# Side-chain changes in a nanobody designed against YgiN

The target was the quinol monooxygenase YgiN from Actinomycetota.

Target sequence: MHVMIRSKVGAEHVERSLELLREVYAELDRVRPERLRYASYQLDDKVTFVAFAEMDGPEVLRPLEAFQRYRAALDEFCEDPPELTMLDEVGSYGFR

Starting nanobody, numbered sequentially along the chain: EVQLVESGGGLVQAGGSLRLSCVASGITLEGHLTAWYRQPPGNERDWVATIKDSKTKYADSVKGRFTVSRDNAKNTLYLQMNSLEPEDTATYYCWDLDSGIWGQGTLVTVSS

Predicted structure:
Amino acid sequence: MHVMIRSKVGAEHVERSLELLREVYAELDRVRPERLRYASYQLDDKVTFVAFAEMDGPEVLRPLEAFQRYRAALDEFCEDPPELTMLDEVGSYGFR
Amino acid sequence: EVQLVESGGGLVQAGGSLRLSCVASGITLEGHLTAWYRQPPGNERDWVATIKDSKTKYADSVKGRFTVSRDNAKNTLYLQMNSLEPEDTATYYCWDLDSGIWGQGTLVTVSS
């Protein structure tokens, strides 16, 4: 399945969010889970983050300690809960 | 404490029907992306169906036989399974993506 995740953090949490995200991508590069595709983007306002996930289910995320720390931190950093949107894939090209 | 509890599993003959329930406590499911997964014996968890608001999606193997729904007043996710086949034998799990929480699972056995 494909999901878009939109998170808006308080401005005071932006640097910590980026630090936690860098730890997430360091973990992903080390573990290289086969059933996960994941990409994160920061919008021009600096406080809004958009991520795309392709996965069968969240069990692939459970052993990812850096991801779990980031996900838990979002409960504190976001005034409104992260918004999840179910997507239908139309196509993709050139993603790394 | 956030918890998802599945129920309604059991033994059924091929061609039969079952309705699974997933009751949430400590969290409100309205507006959430929620799903059913199943794990056949000795296999990985496979996606079955997903619901968010009025949008639903189904795995090809269950399309036309299974229906996912949610009763927001009861904070309960349902899976109606019709025309069951032996290949539907699995432990069925509910999942809430917004909270990242899985249920404990309910076993469905379909005999031929």

All structures and outcomes below were computed from models of the binding interface, not measured.

## Step 1. Binder position 57

Changing lysine 57 to glutamate gave a loss in predicted affinity against the reference, which was initially the starting design. In CDR2, Lys57 had rested against target Met86 and formed a salt bridge with target Asp88. The variant could not be placed reliably, but a negative charge facing Asp88 would plausibly turn attraction into repulsion. The change was discarded.

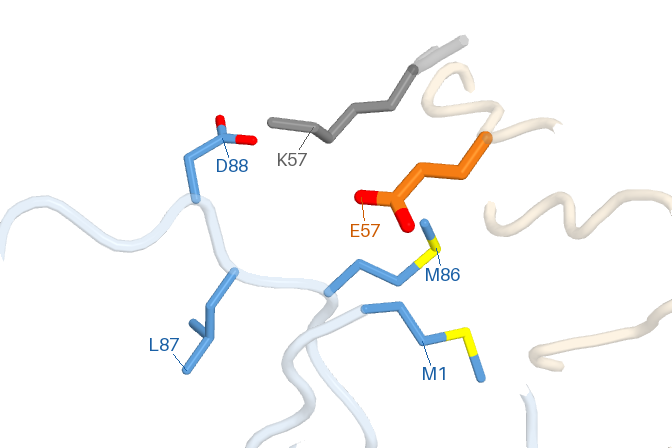
Lysine 57 to glutamate near target Met86, Leu87 and Asp88, with the old side chain in gray, the new one in orange and target residues in blue. Throughout, dashed lines are the polar contacts of just the one model drawn; the text follows the consensus of the predictions, so the two can differ.

## Step 2. Binder positions 50 and 57

With threonine 50 to arginine and lysine 57 to leucine, computed affinity for the target decreased. Both original CDR2 residues had touched target Met86, and the variant's binding position was uncertain. Leucine cannot pair with target Asp88, and arginine may have crowded Met86, but the two effects could not be separated. Neither change was kept.

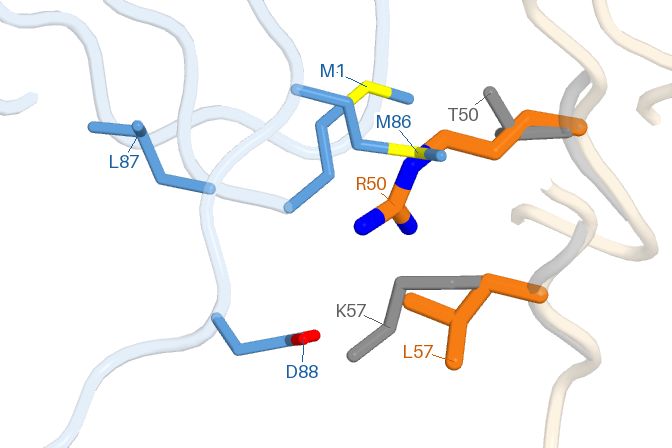
Threonine 50 to arginine and lysine 57 to leucine, laid onto the earlier design's pose beside target Met1, Met86 and Asp88.

## Step 3. Binder positions 52 and 97

With lysine 52 to proline and leucine 97 to phenylalanine, the binder appeared to bind less tightly in the prediction. Lys52 in CDR2 and Leu97 in CDR3 had both leaned on target Leu84, and Lys52 also hydrogen-bonded to its backbone. No dependable complex emerged. Proline cannot donate that bond and phenylalanine needs more room, so either could have been responsible. The reference was retained.

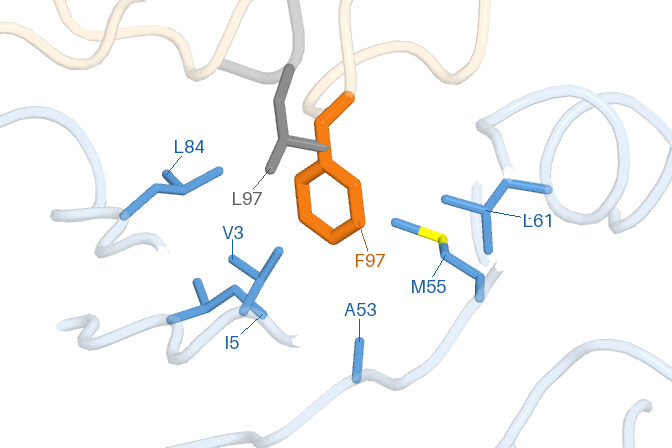
Leucine 97 to phenylalanine among target Val3, Met55, Leu61 and Leu84.

## Step 4. Binder position 99

Introduced into the reference, serine 99 to glycine loosened predicted binding. Ser99, in CDR3, had made no lasting contact with the target, and the variant had no well-defined placement, so contacts did not explain the result. Glycine may have made the loop more flexible next to binder Asp98, whose backbone hydrogen-bonded to target Arg71. Serine was kept.

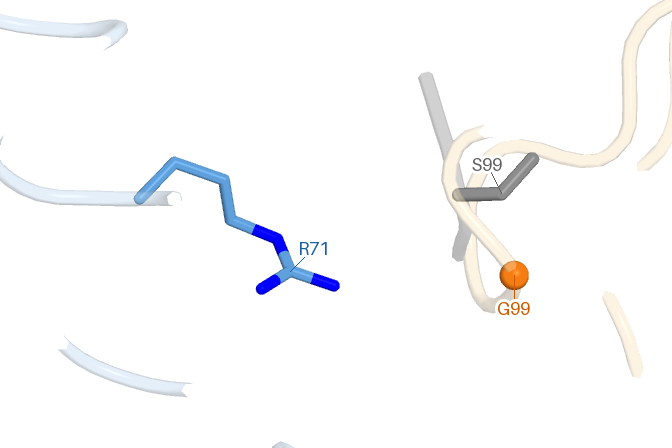
Serine 99 to glycine, shown with target Arg71.

## Step 5. Binder positions 33 and 97

The binder with leucine 33 to methionine and leucine 97 to isoleucine was expected to bind about as avidly as the reference. In CDR1, Leu33 had contacted target Val3 and Met86, and Met33 extended this to Leu84 and Thr85. Ile97, however, only grazed target Pro58 and Leu84, whereas Leu97 had sat against Leu84. Binder Thr50 also picked up target Met1. Gains and losses may have cancelled, and the reference stayed as it was.

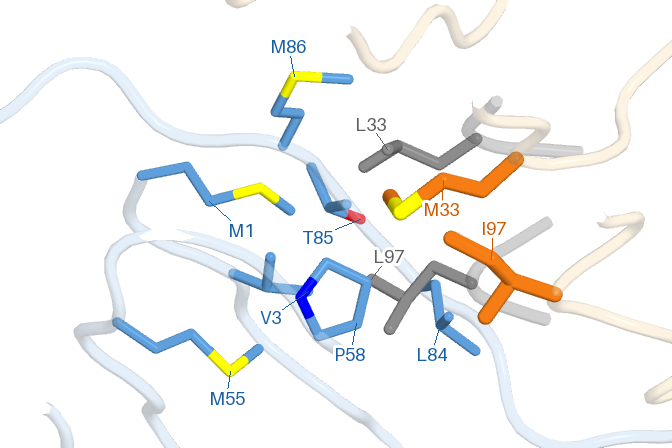
Leucine 33 to methionine and leucine 97 to isoleucine, with target Val3, Pro58, Leu84, Thr85 and Met86.

## Step 6. Binder position 97

The modelled grip on the target loosened with leucine 97 to serine. Leu97 had made a nonpolar contact with target Leu84, which a short, polar side chain would be unlikely to replace. This remained an inference, since the variant's position on the target was unresolved. The change was dropped.

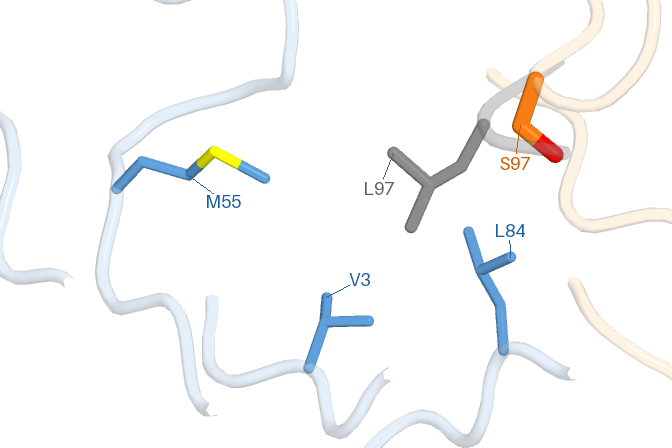
Leucine 97 to serine beside target Val3, Met55 and Leu84.

## Step 7. Binder positions 55 and 57

Combining lysine 55 to arginine with lysine 57 to leucine produced a loss in predicted affinity. Lys55, in CDR2, had only brushed target Met86, while Lys57 had supplied the salt bridge to target Asp88. The variant yielded no trustworthy arrangement. As in steps 1 and 2, losing the positive charge at 57 was a likely cause, although Arg55 was not tested alone. Both lysines were retained.

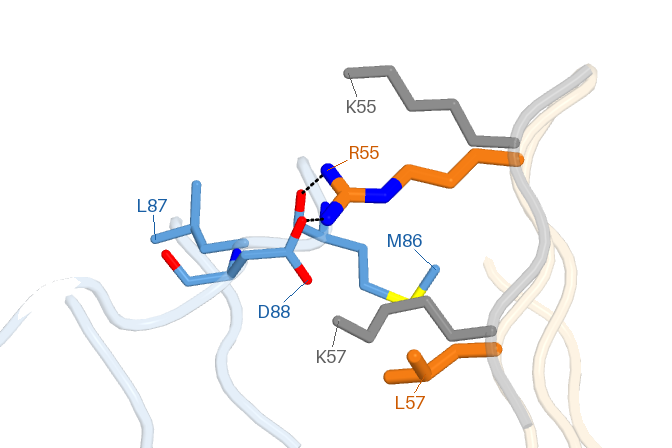
Lysine 55 to arginine and lysine 57 to leucine near target Met86, Leu87 and Asp88.

## Step 8. Binder position 97

For leucine 97 to isoleucine alone, computed affinity decreased. The model could not settle on a placement, but in step 5 isoleucine had met target Leu84 more lightly than leucine did. The two are equal in size and similarly hydrophobic, so isoleucine's branching next to the backbone probably suited this surface less well. Leucine was kept.

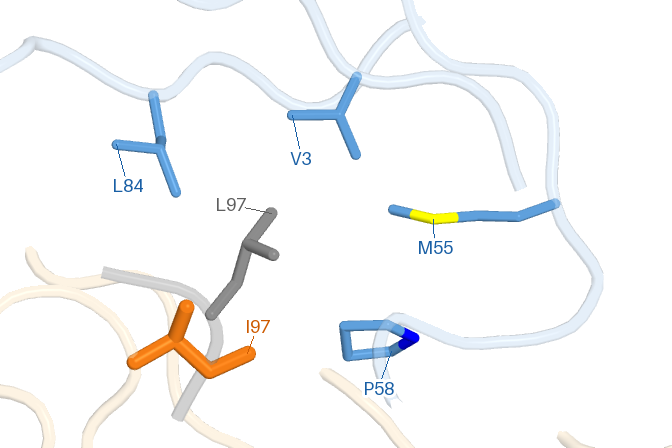
Leucine 97 to isoleucine, with target Val3, Met55, Pro58 and Leu84.

## Step 9. Binder position 33

With leucine 33 to methionine alone, the binder was predicted to bind far more tightly. Met33 kept leucine's contacts with target Val3 and Met86 and added Leu84 and Thr85. Its longer, unbranched side chain probably lay more fully along this largely nonpolar strand surface.

The binder's framework also engaged target Arg35 more closely: Glu44 lay against it, the Arg45 backbone hydrogen-bonded to it, and Asp46 formed a salt bridge. Binder Tyr37 lost contact with target Gly57. Together with step 8, this suggested that Ile97 had masked the benefit of Met33 in step 5. The variant became the reference.

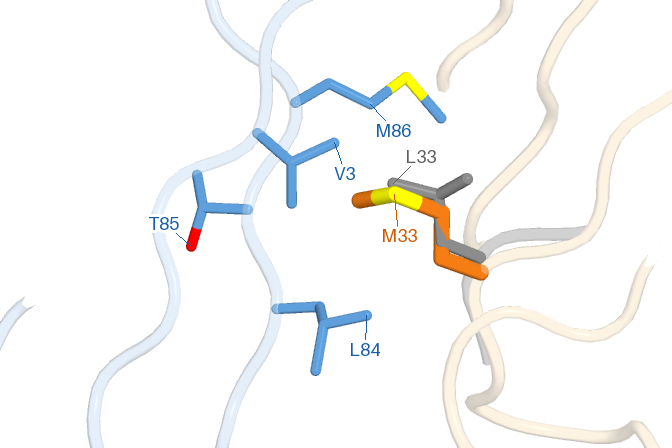
Leucine 33 to methionine against target Val3, Leu84, Thr85 and Met86.

## Step 10. Binder positions 51 and 52

Engineered into the reference, isoleucine 51 to tyrosine and lysine 52 to tyrosine greatly loosened predicted binding. Ile51 had lain at the fringe of target Met86, and Lys52 had hydrogen-bonded to the backbone of target Leu84. The variant could not be positioned with confidence. Adjacent aromatic rings may have distorted CDR2 or crowded the target strand, with neither change isolated. Both were rejected.

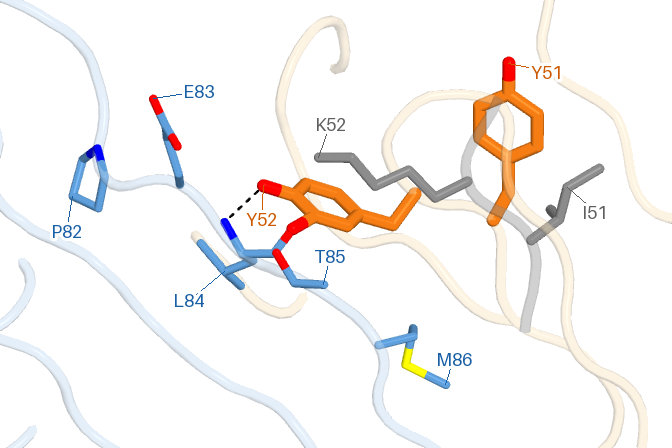
Isoleucine 51 to tyrosine and lysine 52 to tyrosine alongside target residues Pro82 to Met86.

## Step 11. Binder positions 97 and 98

The binder with leucine 97 to methionine and aspartate 98 to asparagine was expected to bind far less avidly than the reference. Met97 kept target Leu84 but exchanged Met1 for Val3. Asp98 had contacted Leu84 and made a backbone hydrogen bond to target Arg71, whereas Asn98 only skimmed both.

Binder Thr50 gained target Met1 and binder Lys55 paired with target Asp88, but framework Glu44 and Arg45 lost their hold on target Arg35. This pattern suggested a shift of the whole binder, which could not be assigned to either change. Neither was carried forward.

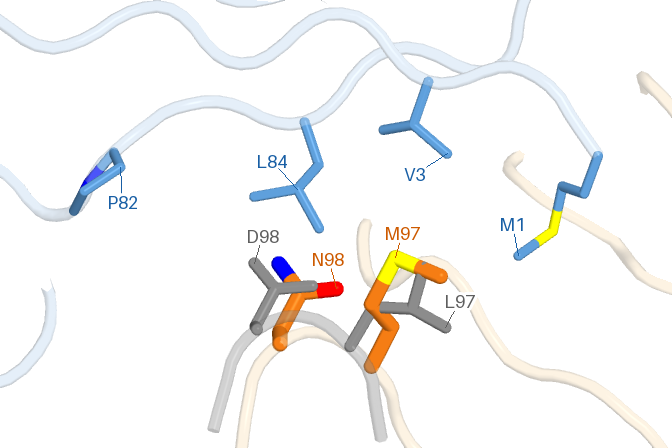
Leucine 97 to methionine and aspartate 98 to asparagine, with target Met1, Val3, Pro82 and Leu84.

## Step 12. Binder positions 97 and 98

The modelled grip loosened sharply with leucine 97 to alanine and aspartate 98 to serine. The original pair had covered target Met1 and Leu84 and bonded to Arg71. No reliable complex was obtained, but shortening both side chains probably left too little CDR3 surface against the target. The reference was unchanged.

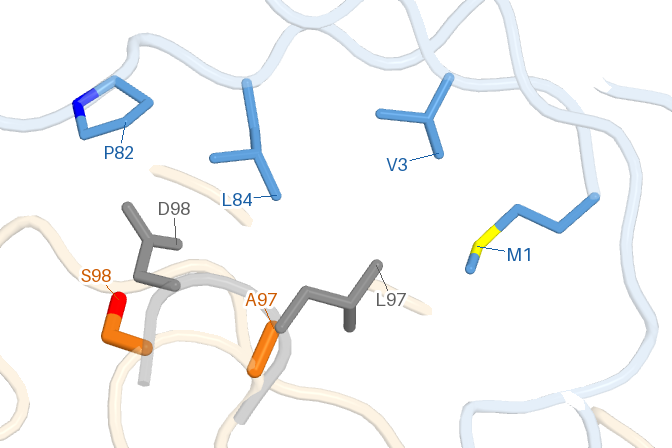
Leucine 97 to alanine and aspartate 98 to serine near target Met1, Val3, Pro82 and Leu84.

## Step 13. Binder position 95

Changing tryptophan 95 to valine gave a large loss in predicted affinity. In CDR3, Trp95 had spanned target Met1, Met55, Gly57 and Pro58, while Val95 made no persistent contact and was probably too short to reach. Binder Leu97 gained target Pro58 and binder Lys55 bridged to target Asp88, but Glu44 and Arg45 again let go of target Arg35. Valine was not adopted.

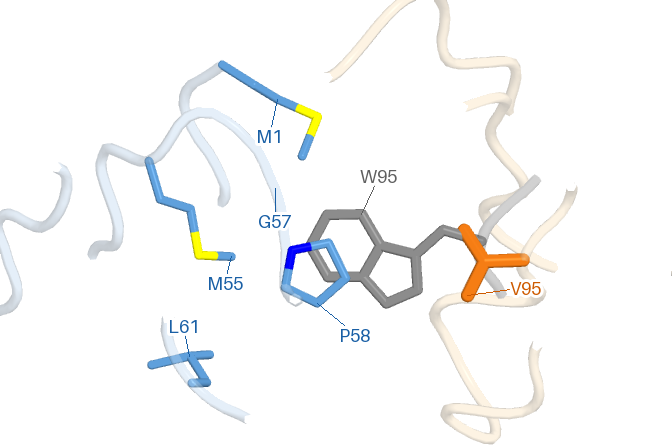
Tryptophan 95 to valine facing target Met1, Met55, Gly57 and Pro58.

## Step 14. Binder positions 57 and 97

With lysine 57 to proline and leucine 97 to methionine, computed affinity decreased greatly. Lys57 had engaged target Met86 and Asp88, and Leu97 target Met1 and Leu84. How the variant would sit was unclear. Proline removed the charge and may have strained the CDR2 backbone, though Met97 could also have contributed. Both changes were discarded.

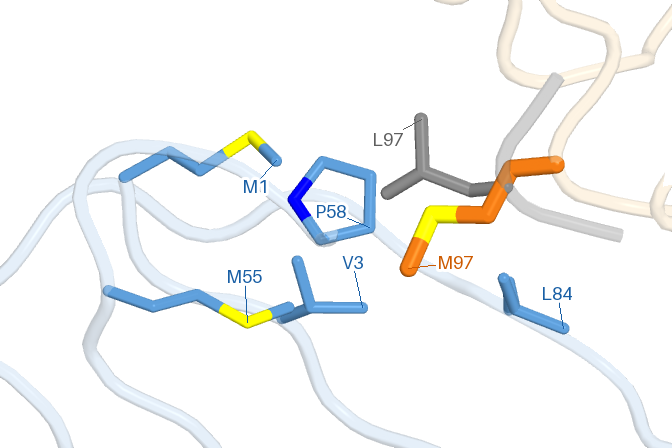
Leucine 97 to methionine among target Met1, Val3, Met55, Pro58 and Leu84.

## Step 15. Binder positions 56 and 95

With threonine 56 to leucine and tryptophan 95 to tyrosine, the binder appeared to bind more tightly in the prediction. Position 56, in CDR2, had no stable target contact before or after. Tyr95 kept only Pro58 of the target residues that tryptophan had covered. However, framework Tyr37 now hydrogen-bonded to the backbone of target Met55 and rested on target Asp56, and a repulsive pairing of binder Asp46 with Asp56 disappeared.

There were costs: binder Arg45 lost a salt bridge to target Glu59 and approached the like-charged Arg62, and binder Lys52 lost its bond to the target Leu84 backbone. A smaller ring may have let the framework settle closer while still reaching Pro58, but neither change was tested alone. Both entered the new reference.

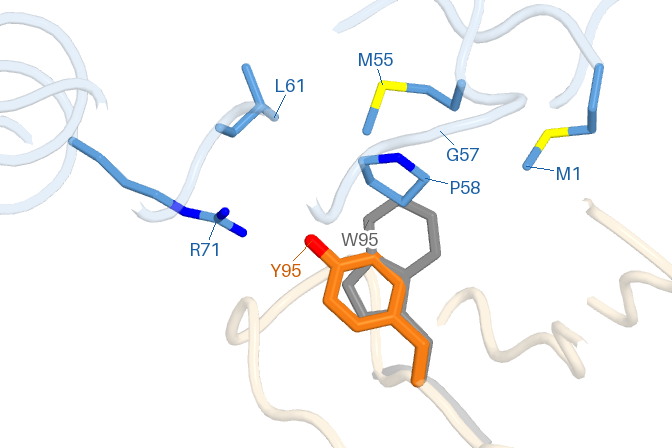
Tryptophan 95 to tyrosine, with target Met1, Met55, Gly57 and Pro58.

## Step 16. Binder position 97

Introduced into this reference, leucine 97 to methionine greatly loosened predicted binding. Leu97 had now been lying against target Met55, with its backbone hydrogen-bonded to target Arg71, whereas Met97 contacted only target Met1. Binder Tyr37 gave up target Met55 and Asp56 for Gly57, and binder Arg45 lost its backbone bond to target Arg35.

Binder Lys52 regained the target Leu84 backbone and binder Lys55 paired with target Asp88, evidently without compensating. Leucine's particular shape seemed to help seat the binder, and it was retained.

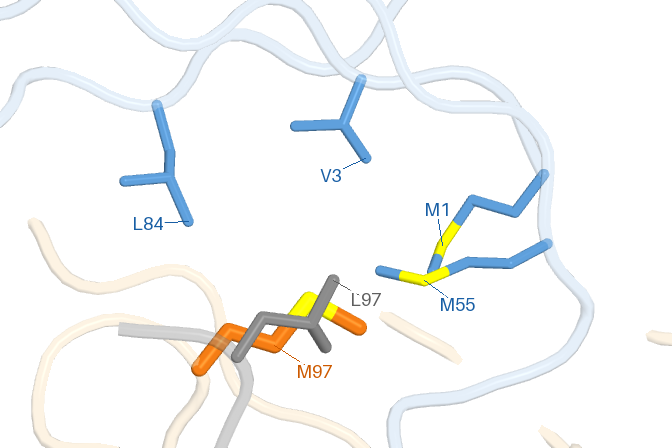
Leucine 97 to methionine beside target Met1, Val3, Met55 and Leu84.

## Resulting design

The best design was that of step 15, carrying leucine 33 to methionine, threonine 56 to leucine and tryptophan 95 to tyrosine. It was predicted to bind far better than the starting nanobody, with moderate confidence in the modelled interface.

Final sequence: EVQLVESGGGLVQAGGSLRLSCVASGITLEGHMTAWYRQPPGNERDWVATIKDSKLKYADSVKGRFTVSRDNAKNTLYLQMNSLEPEDTATYYCYDLDSGIWGQGTLVTVSS

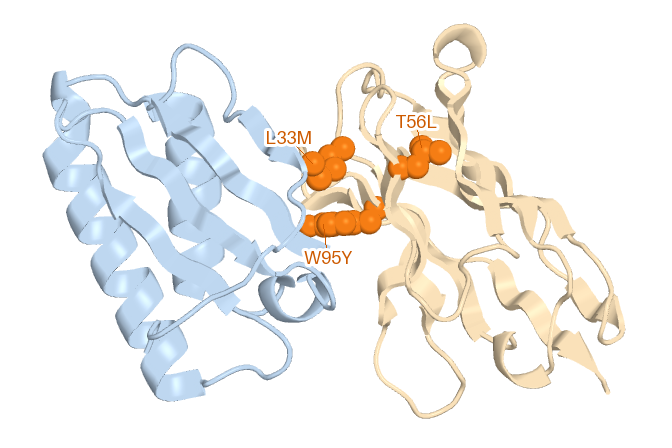
The whole final complex, with the target in pale blue, the binder in pale orange and side chains that differ from the start as orange spheres.

## What the predictions favored

On the target strands bearing Val3, Leu84, Thr85 and Met86, the predictions favored a long, flexible, nonpolar side chain at binder position 33, where methionine gave the clearest single gain. They also favored lysine at 57, opposite target Asp88. Every variant lacking it fared worse, although only glutamate was tested alone.

In CDR3, they favored an aromatic ring at 95 against target Pro58, with tyrosine preferred when accompanied by Leu56. At 97 they favored leucine specifically, near target Met55 and Leu84, followed by Asp98 and Ser99 in the loop that bonded to target Arg71. The best model also used the framework, with Glu44, Arg45 and Asp46 around target Arg35, and Tyr37 and Trp47 at the target's Met55–Asp56 loop, although these binder positions were never varied.

The predictions argued against a negative charge at 57, a small side chain at 95, glycine at 99, and serine, isoleucine or methionine at 97. Bulky residues or proline at 50 to 52 appeared only in paired changes, all of them unfavorable.